# Designing an antibody against ribonuclease P protein

A glutamine sits on a loop of the target, the ribonuclease P protein component from Clostridia, where it meets both chains of the starting antibody Fv. All structures here are computed rather than measured, so read every effect on binding as a prediction.

Target: MLTRVRRITASKDFRRVYRAGHKVSGKLLKLYHLVNQQPYTRFGYSISKKVGKAVKRNRLKRRLREICRQHLASFHPGLDVVIVAREQAVEAPYEELEKEVLNLGRWGKILVNRESEIID

Starting antibody: VH: EVQLVQSGAEVKKPGSSVKVSCKASGGTFSNYGYSWVRQAPGQGLEWMGVIIHLWDYINYAQKFQGRVTITADESTSTAYMELSSLRSEDTAVYYCARSPNPPARYYAIAYWGQGTLVTVSS VL: NFMLTQPHSVSESPGKTVTISCTRSSGSIEGHIVQWYQQRPGSAPTTVIYDNSKRPSGVPDRFSGSIDSSSNSASLTISGLKTEDEADYYCQSVGDYDEGIVFGGGTKLTVL

Folding the sequences together gives this model.
């Protein structure tokens, strides 16, 4: 697909995903997902002030966005996915963050094989 | 060789319940969404709800909320729809319908079952 | 909730072109996805258009779908009509989140 990653921005949408979504948790991150009834998946990122200072939080957010962009094709379309950073994520290497995003996707059963379908 | 094979026709009295089955073959059962759609004689298609067993996701059409129950049994690869408090206007052909893989796109139906006629009469 | 309105019936001669409209009552049709289904008498429906304009494998290219944002409608166009195209046609769209699937009322296509 296109490399454009769509984002969850409204607070109402984050709350809906937290309330009704499935949660999977890892060492560095937590992941929530919920069916959104759109042909594309959206990503939201939650990095609380407890995680670190603004410069570090902004860097972590940028890294998580890049990971999701690089792996967009691996995710099921039609989901709202929220990634919540734990404190340990601030100092984690990029490749450890990437591995955990993919592991959480696998554990949450939201990664797909690129198999052909009659519709898609 | 995808097949959705539904249970046979039923005749029911008003006030009773009916449970229709839909046995799926082709692919891993949990990777798909299963919708139920009905069609009264001479009328159009009406969506009743969906189950995505992989994520325990269930969404019922508002009209059927409180009367419909949609379930799944992964071990037998079978989806079920139960409609309670039957009325004569519930006489219809009931279809099961399967999403593509991945199932979050359940609104794009890929396969349909053969349909099950449920007749509600006294 | 929203409704999808289709003409009750349309008819046209073999070899000609027919267009079936599907108008959404509320919310933007462009912001939502439209499917089209064909149902021959006595049979289950089959999908002829998904994601507004895409054809499933095996559906001939004389079937096409389009969206018109100004009229808040979708259209199914069948060119080179054949007698086997005589069927009921349903449009279908989706609402936001918990609103689920809505079908249009259906259009009976007669091929003379």
């Amino acid at each position: 697909m296109l490399t454009r990653v769509r984002r969850i921005t409204a607070s109402k949408d984050f709350r809906r995903v937290y309330r009704a979504g499935h949660k999977v948790s890892g060492k560095l991150l937590k992941l929530y997902h919920l069916v959104n009834q759109q042909p594309y998946t959206r990503f939201g990122y939650s990095i609380s002030k407890k995680v670190g200072k603004a410069v570090k939080r902004n860097r972590l957010k940028r890294r998580l966005r890049e990971i999701c962009r690089q792996h967009l094709a691996s995710f099921h379309p039609g989901l709202d996915v929220v990634i919540v950073a734990r404190e340990q994520a601030v100092e984690a290497p990029y490749e450890e963050l990437e591995k955990e995003v993919l592991n959480l996707g696998r554990w949450g059963k939201i990664l797909v094989n690129r198999e052909s379908e009659i519709i898609d | 060789e995808v097949q959705l094979v539904q249970s046979g026709a039923e005749v029911k009295k008003p006030g009773s319940s009916v449970k229709v089955s839909c046995k799926a073959s082709g692919g891993t059962f949990s990777n798909y969404g299963y919708s139920w759609v009905r069609q009264a004689p001479g009328q159009g298609l009406e969506w009743m709800g969906v189950i995505i067993h992989l994520w325990d996701y269930i969404n019922y059409a508002q009209k059927f909320q409180g009367r419909v129950t949609i379930t799944a049994d992964e071990s037998t690869s079978t989806a079920y729809m139960e409609l309670s408090s039957l009325r004569s206007e519930d006489t219809a052909v009931y279809y099961c319908a399967r999403s593509p893989n991945p199932p979050a796109r359940y609104y794009a139906i890929a396969y349909w079952g053969q349909g099950t006629l449920v007749t509600v009469s006294s | 909730n929203f409704m999808l309105t289709q003409p009750h019936s349309v008819s046209e001669s073999p070899g000609k072109t027919v267009t079936i409209s599907c108008t959404r009552s509320s919310g933007s049709i462009e912001g939502h996805i439209v499917q089209w289904y064909q149902q021959r008498p006595g049979s289950a429906p089959t999908t002829v258009i998904y994601d507004n304009s895409k054809r499933p494998s095996g559906v001939p290219d004389r079937f096409s779908g389009s969206i018109d944002s100004s009229s808040n409608s979708a259209s199914l166009t069948i060119s080179g009509l054949k007698t086997e195209d005589e069927a009921d046609y349903y449009c279908q769209s989706v609402g936001d989140y918990d609103e689920g699937i809505v079908f249009g009322g259906g259009t009976k296509l007669t091929v003379l």

Antibody residues are marked heavy or light and numbered sequentially along each chain; unmarked residues are the target's. Each mutant is compared with the parent sequence, the best design so far, and its changes are carried forward only if it becomes the new parent.

1. Is binding to the target diminished in the heavy T28I + light I33L mutant? No, predicted binding is about the same, and the parent sequence stays. Heavy I28 in CDR-H1 reaches S116, where the threonine had no lasting contact, while light L33 in CDR-L1 loses the isoleucine's packing against P39. The gain and loss may offset each other.

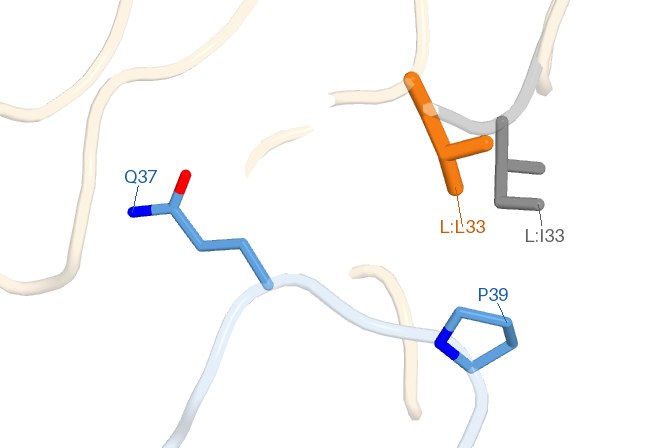
Light I33L near Q37 and P39, with the old side chain in gray, the new one in orange and target residues in blue. The close-ups each come from a single predicted structure, whose polar contacts are dashed; the description keeps to bonds found in a majority of the models.

2. What is the impact of heavy Y107S + light Y50H + light G95D? Predicted binding strength falls sharply. In the parent, heavy Y107 lies against Q37 and Q38 and hydrogen-bonds to the Q38 backbone, while the light G95 backbone bonds to Q37. Light Y50, in the framework, has no stable contact. The mutant cannot be placed reliably on the target, so disruption around Q37 is only an inference.

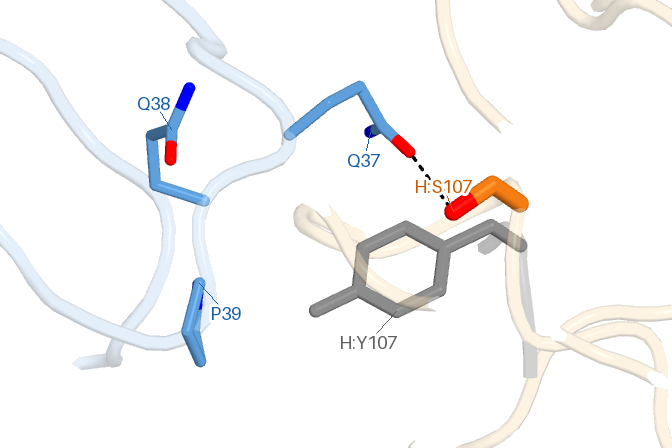
Heavy Y107S beside Q37, Q38 and P39.

3. Is the antibody a worse binder after heavy L54I + light G100F? Yes, it is predicted to bind far worse. Heavy L54 in CDR-H2 normally rests on K109, and light G100 in CDR-L3 grazes Q37. A phenyl ring may not fit where glycine sits, but the mutant's modeled position is too uncertain to show this.

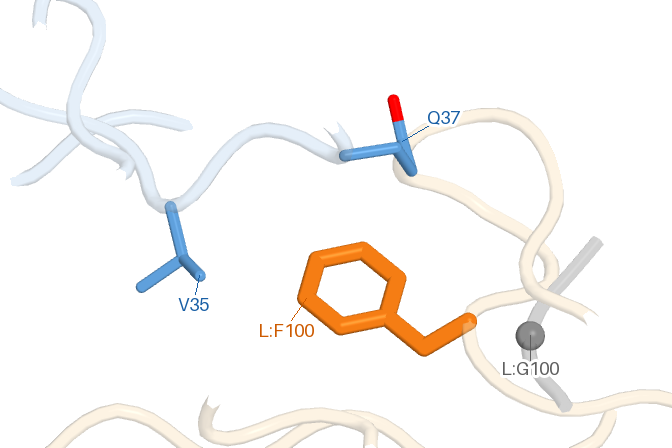
Light G100F with V35 and Q37.

4. How would binding shift with heavy P102S + light G31K? It is expected to strengthen, and this mutant becomes the parent sequence. In CDR-H3, heavy S102 keeps the proline's contact with P77 but gives up H76, and heavy A104 gains V35. Light K31 only brushes Q38 and P39. Removing a rigid proline may let the loop settle better, though neither change is tested alone.

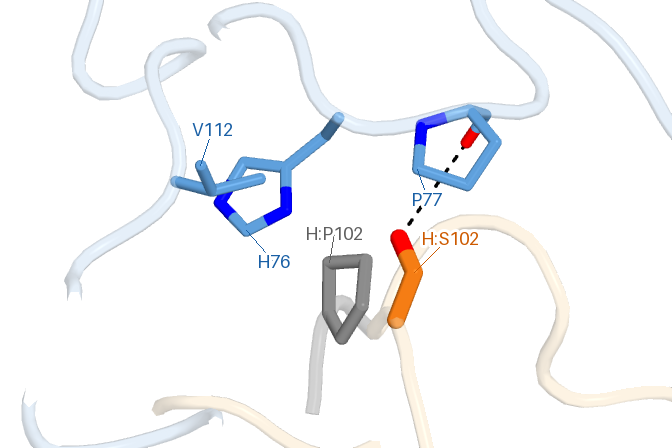
Heavy P102S with H76, P77 and V112.

5. Is binding diminished by heavy P100V + heavy Y106F? No, predicted binding is enhanced, and both changes join the parent sequence. Heavy V100 packs against I119, where proline made no lasting contact. Heavy F106 loses the hydroxyl's hydrogen bond to Q37 but lies against both Q37 and V35. Elsewhere, heavy W55 adds contacts with G108 and K109, while heavy S102 eases off P77. The added nonpolar packing plausibly outweighs the losses.

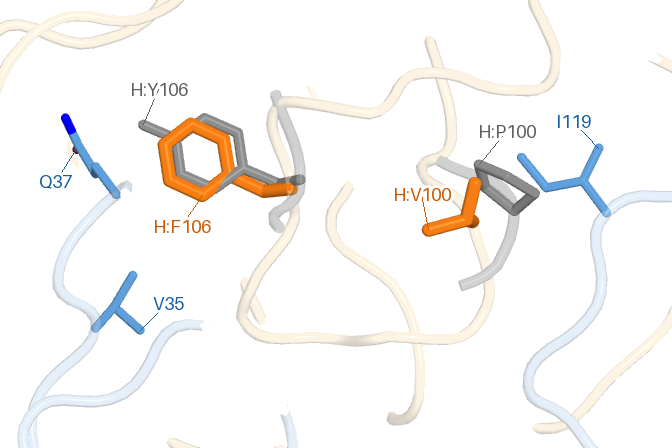
Heavy P100V + heavy Y106F with V35, Q37 and I119.

6. What does heavy Y107I + light Y97E do to binding strength? It decreases greatly in the prediction. Heavy I107 loses the bond to the Q38 backbone and scarcely reaches Q37. Light Y97 packs against R16 and hydrogen-bonds to D13, R42 and Q37; glutamate trades these for a salt bridge with K12 and sits near the similarly charged D13. Lost aromatic packing and repulsion may both contribute.

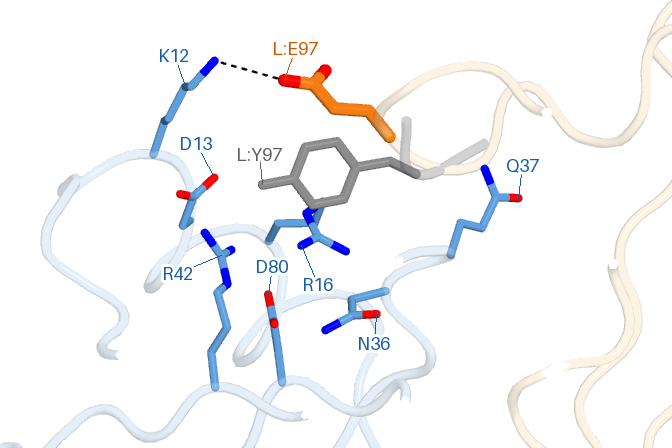
Light Y97E among K12, D13, R16, Q37 and R42.

7. Does heavy V100R + heavy N101T + heavy P103L bind worse than the parent sequence? Yes, its computed binding is much weaker. Heavy R100 merely skims I119 and D120, losing the valine's packing. Heavy T101 contacts I119 where asparagine met S116, and heavy L103 keeps the proline's contact with H76. A long, charged arginine may be a poor partner for nonpolar I119.

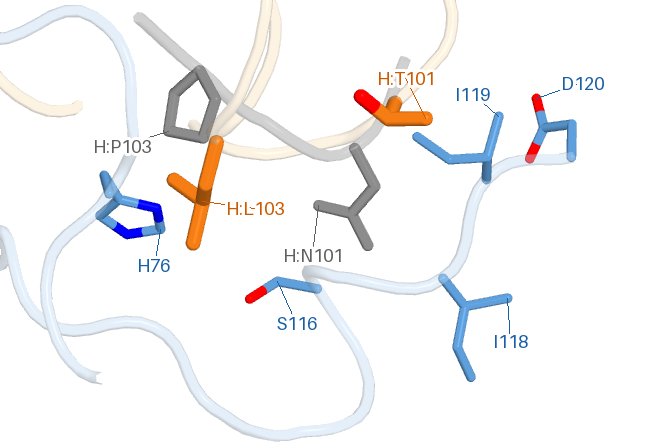
Heavy N101T + heavy P103L with H76, S116 and I119.

8. How would binding respond to heavy R105F + heavy Y107Q + light D98Q? It is predicted to weaken greatly. Heavy F105 adds Q38 and P39 to the arginine's contact with P77, but heavy Q107 loses the tyrosine's hold on Q37 and Q38. Neutral light Q98 gives up the salt bridge with R16, and hydrogen bonds to G108 and D13 disappear elsewhere. The new packing apparently cannot cover these losses.

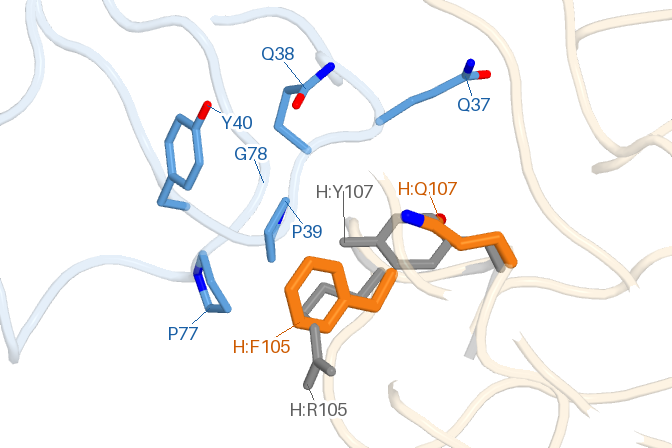
Heavy R105F + heavy Y107Q with Q37, Q38, P39 and P77.

9. Is binding diminished in the heavy S102R + light S57R mutant? Yes, predicted binding is diminished. Heavy R102 rests on P77, which serine only grazes, and heavy R105 gains a bond to the P39 backbone. Light position 57 has no stable target contact before or after. These contacts do not explain the decline.

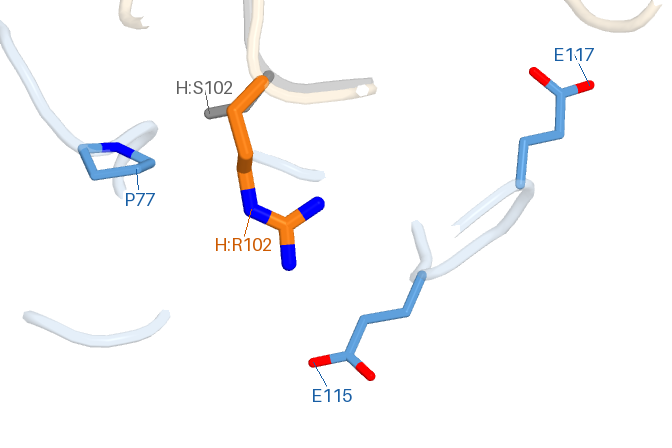
Heavy S102R with P77, E115 and E117.

10. What is the effect of heavy N101R + light G100L? Modeled binding strength drops steeply. Heavy R101 still meets S116, and light L100 still only grazes Q37. However, light H32, light V94 and light G95 all lose their contacts with Q37, suggesting that bulk in place of the glycine disturbs the light chain's fit.

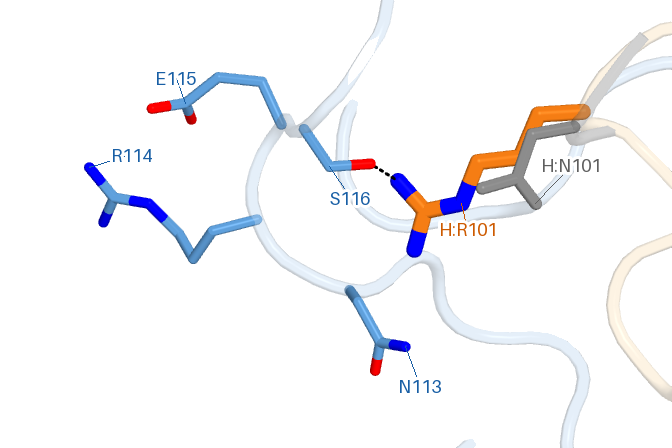
Heavy N101R beside N113, R114, E115 and S116.

11. Is the antibody a worse binder with heavy S102Y + heavy P103L + light H32L? Yes, it is expected to bind far worse. Heavy Y102 gains no packing on P77, and heavy L103 stays against H76. Light L32 cannot supply the histidine's hydrogen bond to the Q37 backbone. Although light D96 gains a bond to Q37, contacts with L79, G108 and K109 are lost, suggesting a wider shift of the heavy loops.

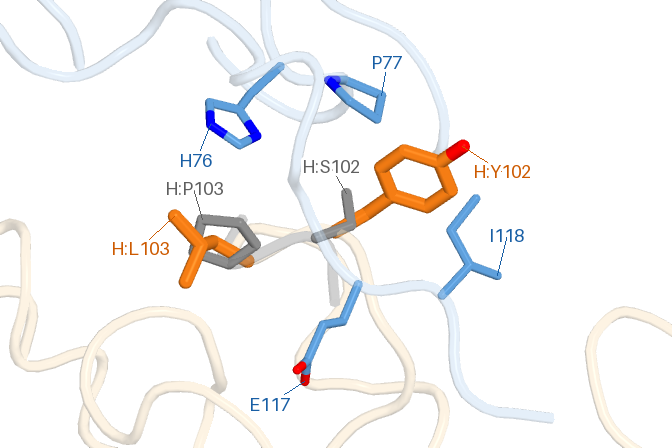
Heavy S102Y + heavy P103L with H76, P77, E117 and I118.

12. How would binding shift with heavy F106Y + light K31G? Predicted binding hardly moves, so the parent sequence stays. Heavy Y106 regains its bond to Q37 but leaves V35, and light G31 loses the lysine's packing against Q38. Light H32 also loses its bond to Q37. Since both changes restore starting residues, heavy P102S and heavy P100V may explain more of the earlier gains, unless these reversions cancel each other.

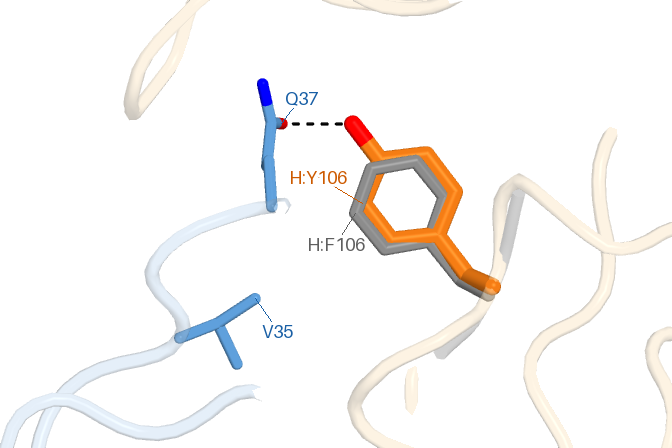
Heavy F106Y beside V35 and Q37.

13. Does heavy R105H + light Y97W diminish binding? No, modeled binding is about level, and the parent sequence is retained. Heavy H105 keeps P77 and adds packing and a hydrogen bond at P39, while heavy W55 loses contacts with G108 and K109. Light W97 loses the tyrosine's bonds to D13 and R42 but retains R16 packing and the backbone bond to Q37. An aromatic ring may matter more here than the hydroxyl.

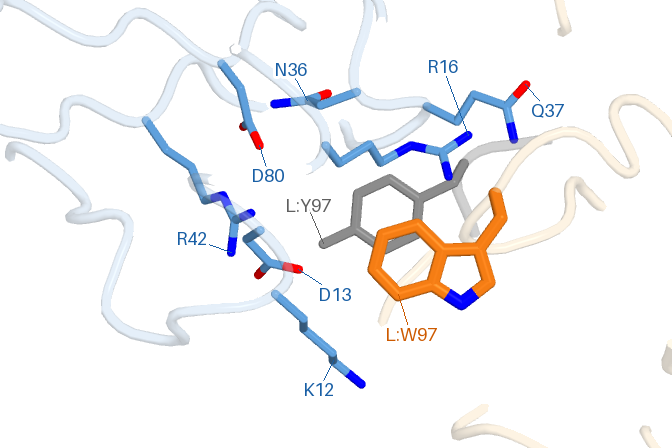
Light Y97W among D13, R16, Q37 and R42.

14. What impact does heavy T28I + heavy W55L + light I33L have? Predicted binding strength increases, making this the parent sequence. Heavy I28 gains contact with E115, and light L33 stays against P39. Heavy L55 gives up the tryptophan's broad contacts, including V35, L79 and I110, but keeps its backbone bond to H22; heavy D56 now packs against and bonds to H22. The other two changes were neutral together in mutant 1, which points to heavy W55L, though that parent was different. A smaller side chain may let CDR-H2 settle against H22.

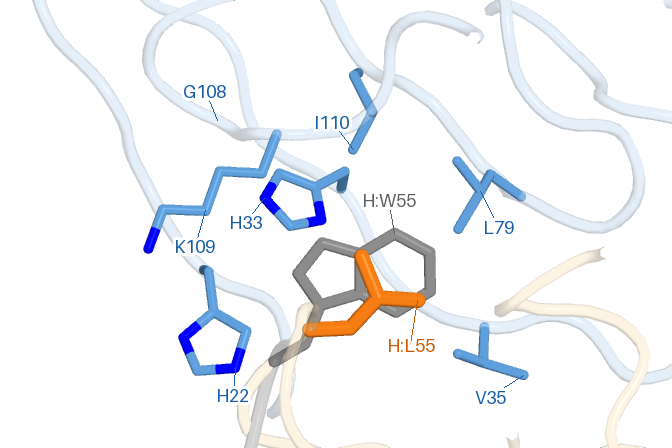
Heavy W55L with H22, H33, V35, L79, K109 and I110.

15. Is heavy V100L + light H32N + light V94S a worse binder than the parent sequence? Yes, its predicted binding is far weaker. Heavy L100 leaves I119 and only brushes D120. Light N32 preserves the bond to the Q37 backbone, and light S94 swaps packing on Q37 for a similar bond. Light Y97 loses its bond to D13, and light D98 its salt bridge with R16. The added hydrogen bond seems a poor substitute for close fit.

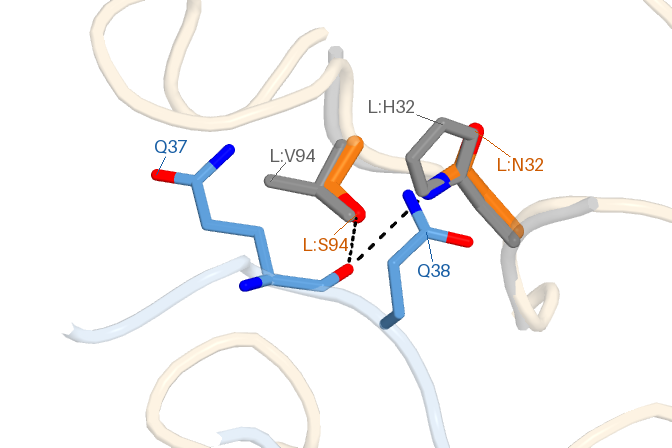
Light H32N + light V94S beside Q37 and Q38.

The best design overall is mutant 14, predicted to bind far better than the start, with a confidently modeled interface. It carries heavy T28I + heavy W55L + heavy P100V + heavy P102S + heavy Y106F + light G31K + light I33L.

Final antibody: VH: EVQLVQSGAEVKKPGSSVKVSCKASGGIFSNYGYSWVRQAPGQGLEWMGVIIHLLDYINYAQKFQGRVTITADESTSTAYMELSSLRSEDTAVYYCARSVNSPARFYAIAYWGQGTLVTVSS VL: NFMLTQPHSVSESPGKTVTISCTRSSGSIEKHLVQWYQQRPGSAPTTVIYDNSKRPSGVPDRFSGSIDSSSNSASLTISGLKTEDEADYYCQSVGDYDEGIVFGGGTKLTVL

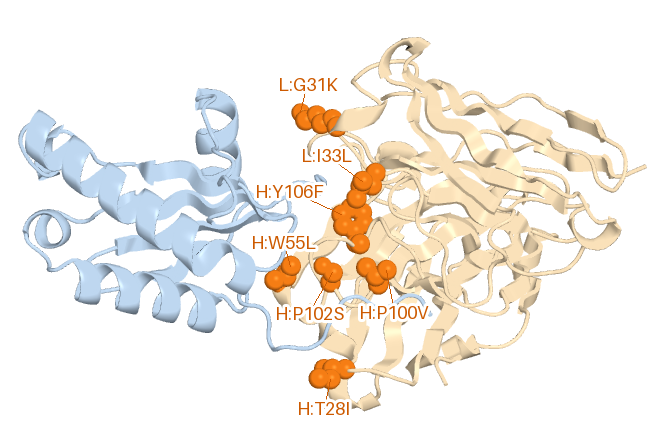
The final complex, with the target in pale blue, the antibody in pale orange and side chains that differ from the start as orange spheres.

The predictions favor a binder that surrounds Q37, with aromatic rings at heavy 106 and 107, valine at light 94, and hydrogen bonds from light H32 and the CDR-L3 backbone. Beside this, R16 suits an aromatic residue at light 97 and an acidic one at light 98. In CDR-H3, they favor valine at heavy 100 against I119, a small residue at heavy 102, and compact heavy P103 and heavy A104 against H76, G78 and L79. Leucine suffices at heavy 55, where the backbone meets H22.

Because the changes come in groups, the warnings are inferences. The predictions discourage removing the ring at heavy 107, enlarging light G100, placing an acid near D13, replacing heavy N101, and putting larger side chains at heavy 100, 102 or 103.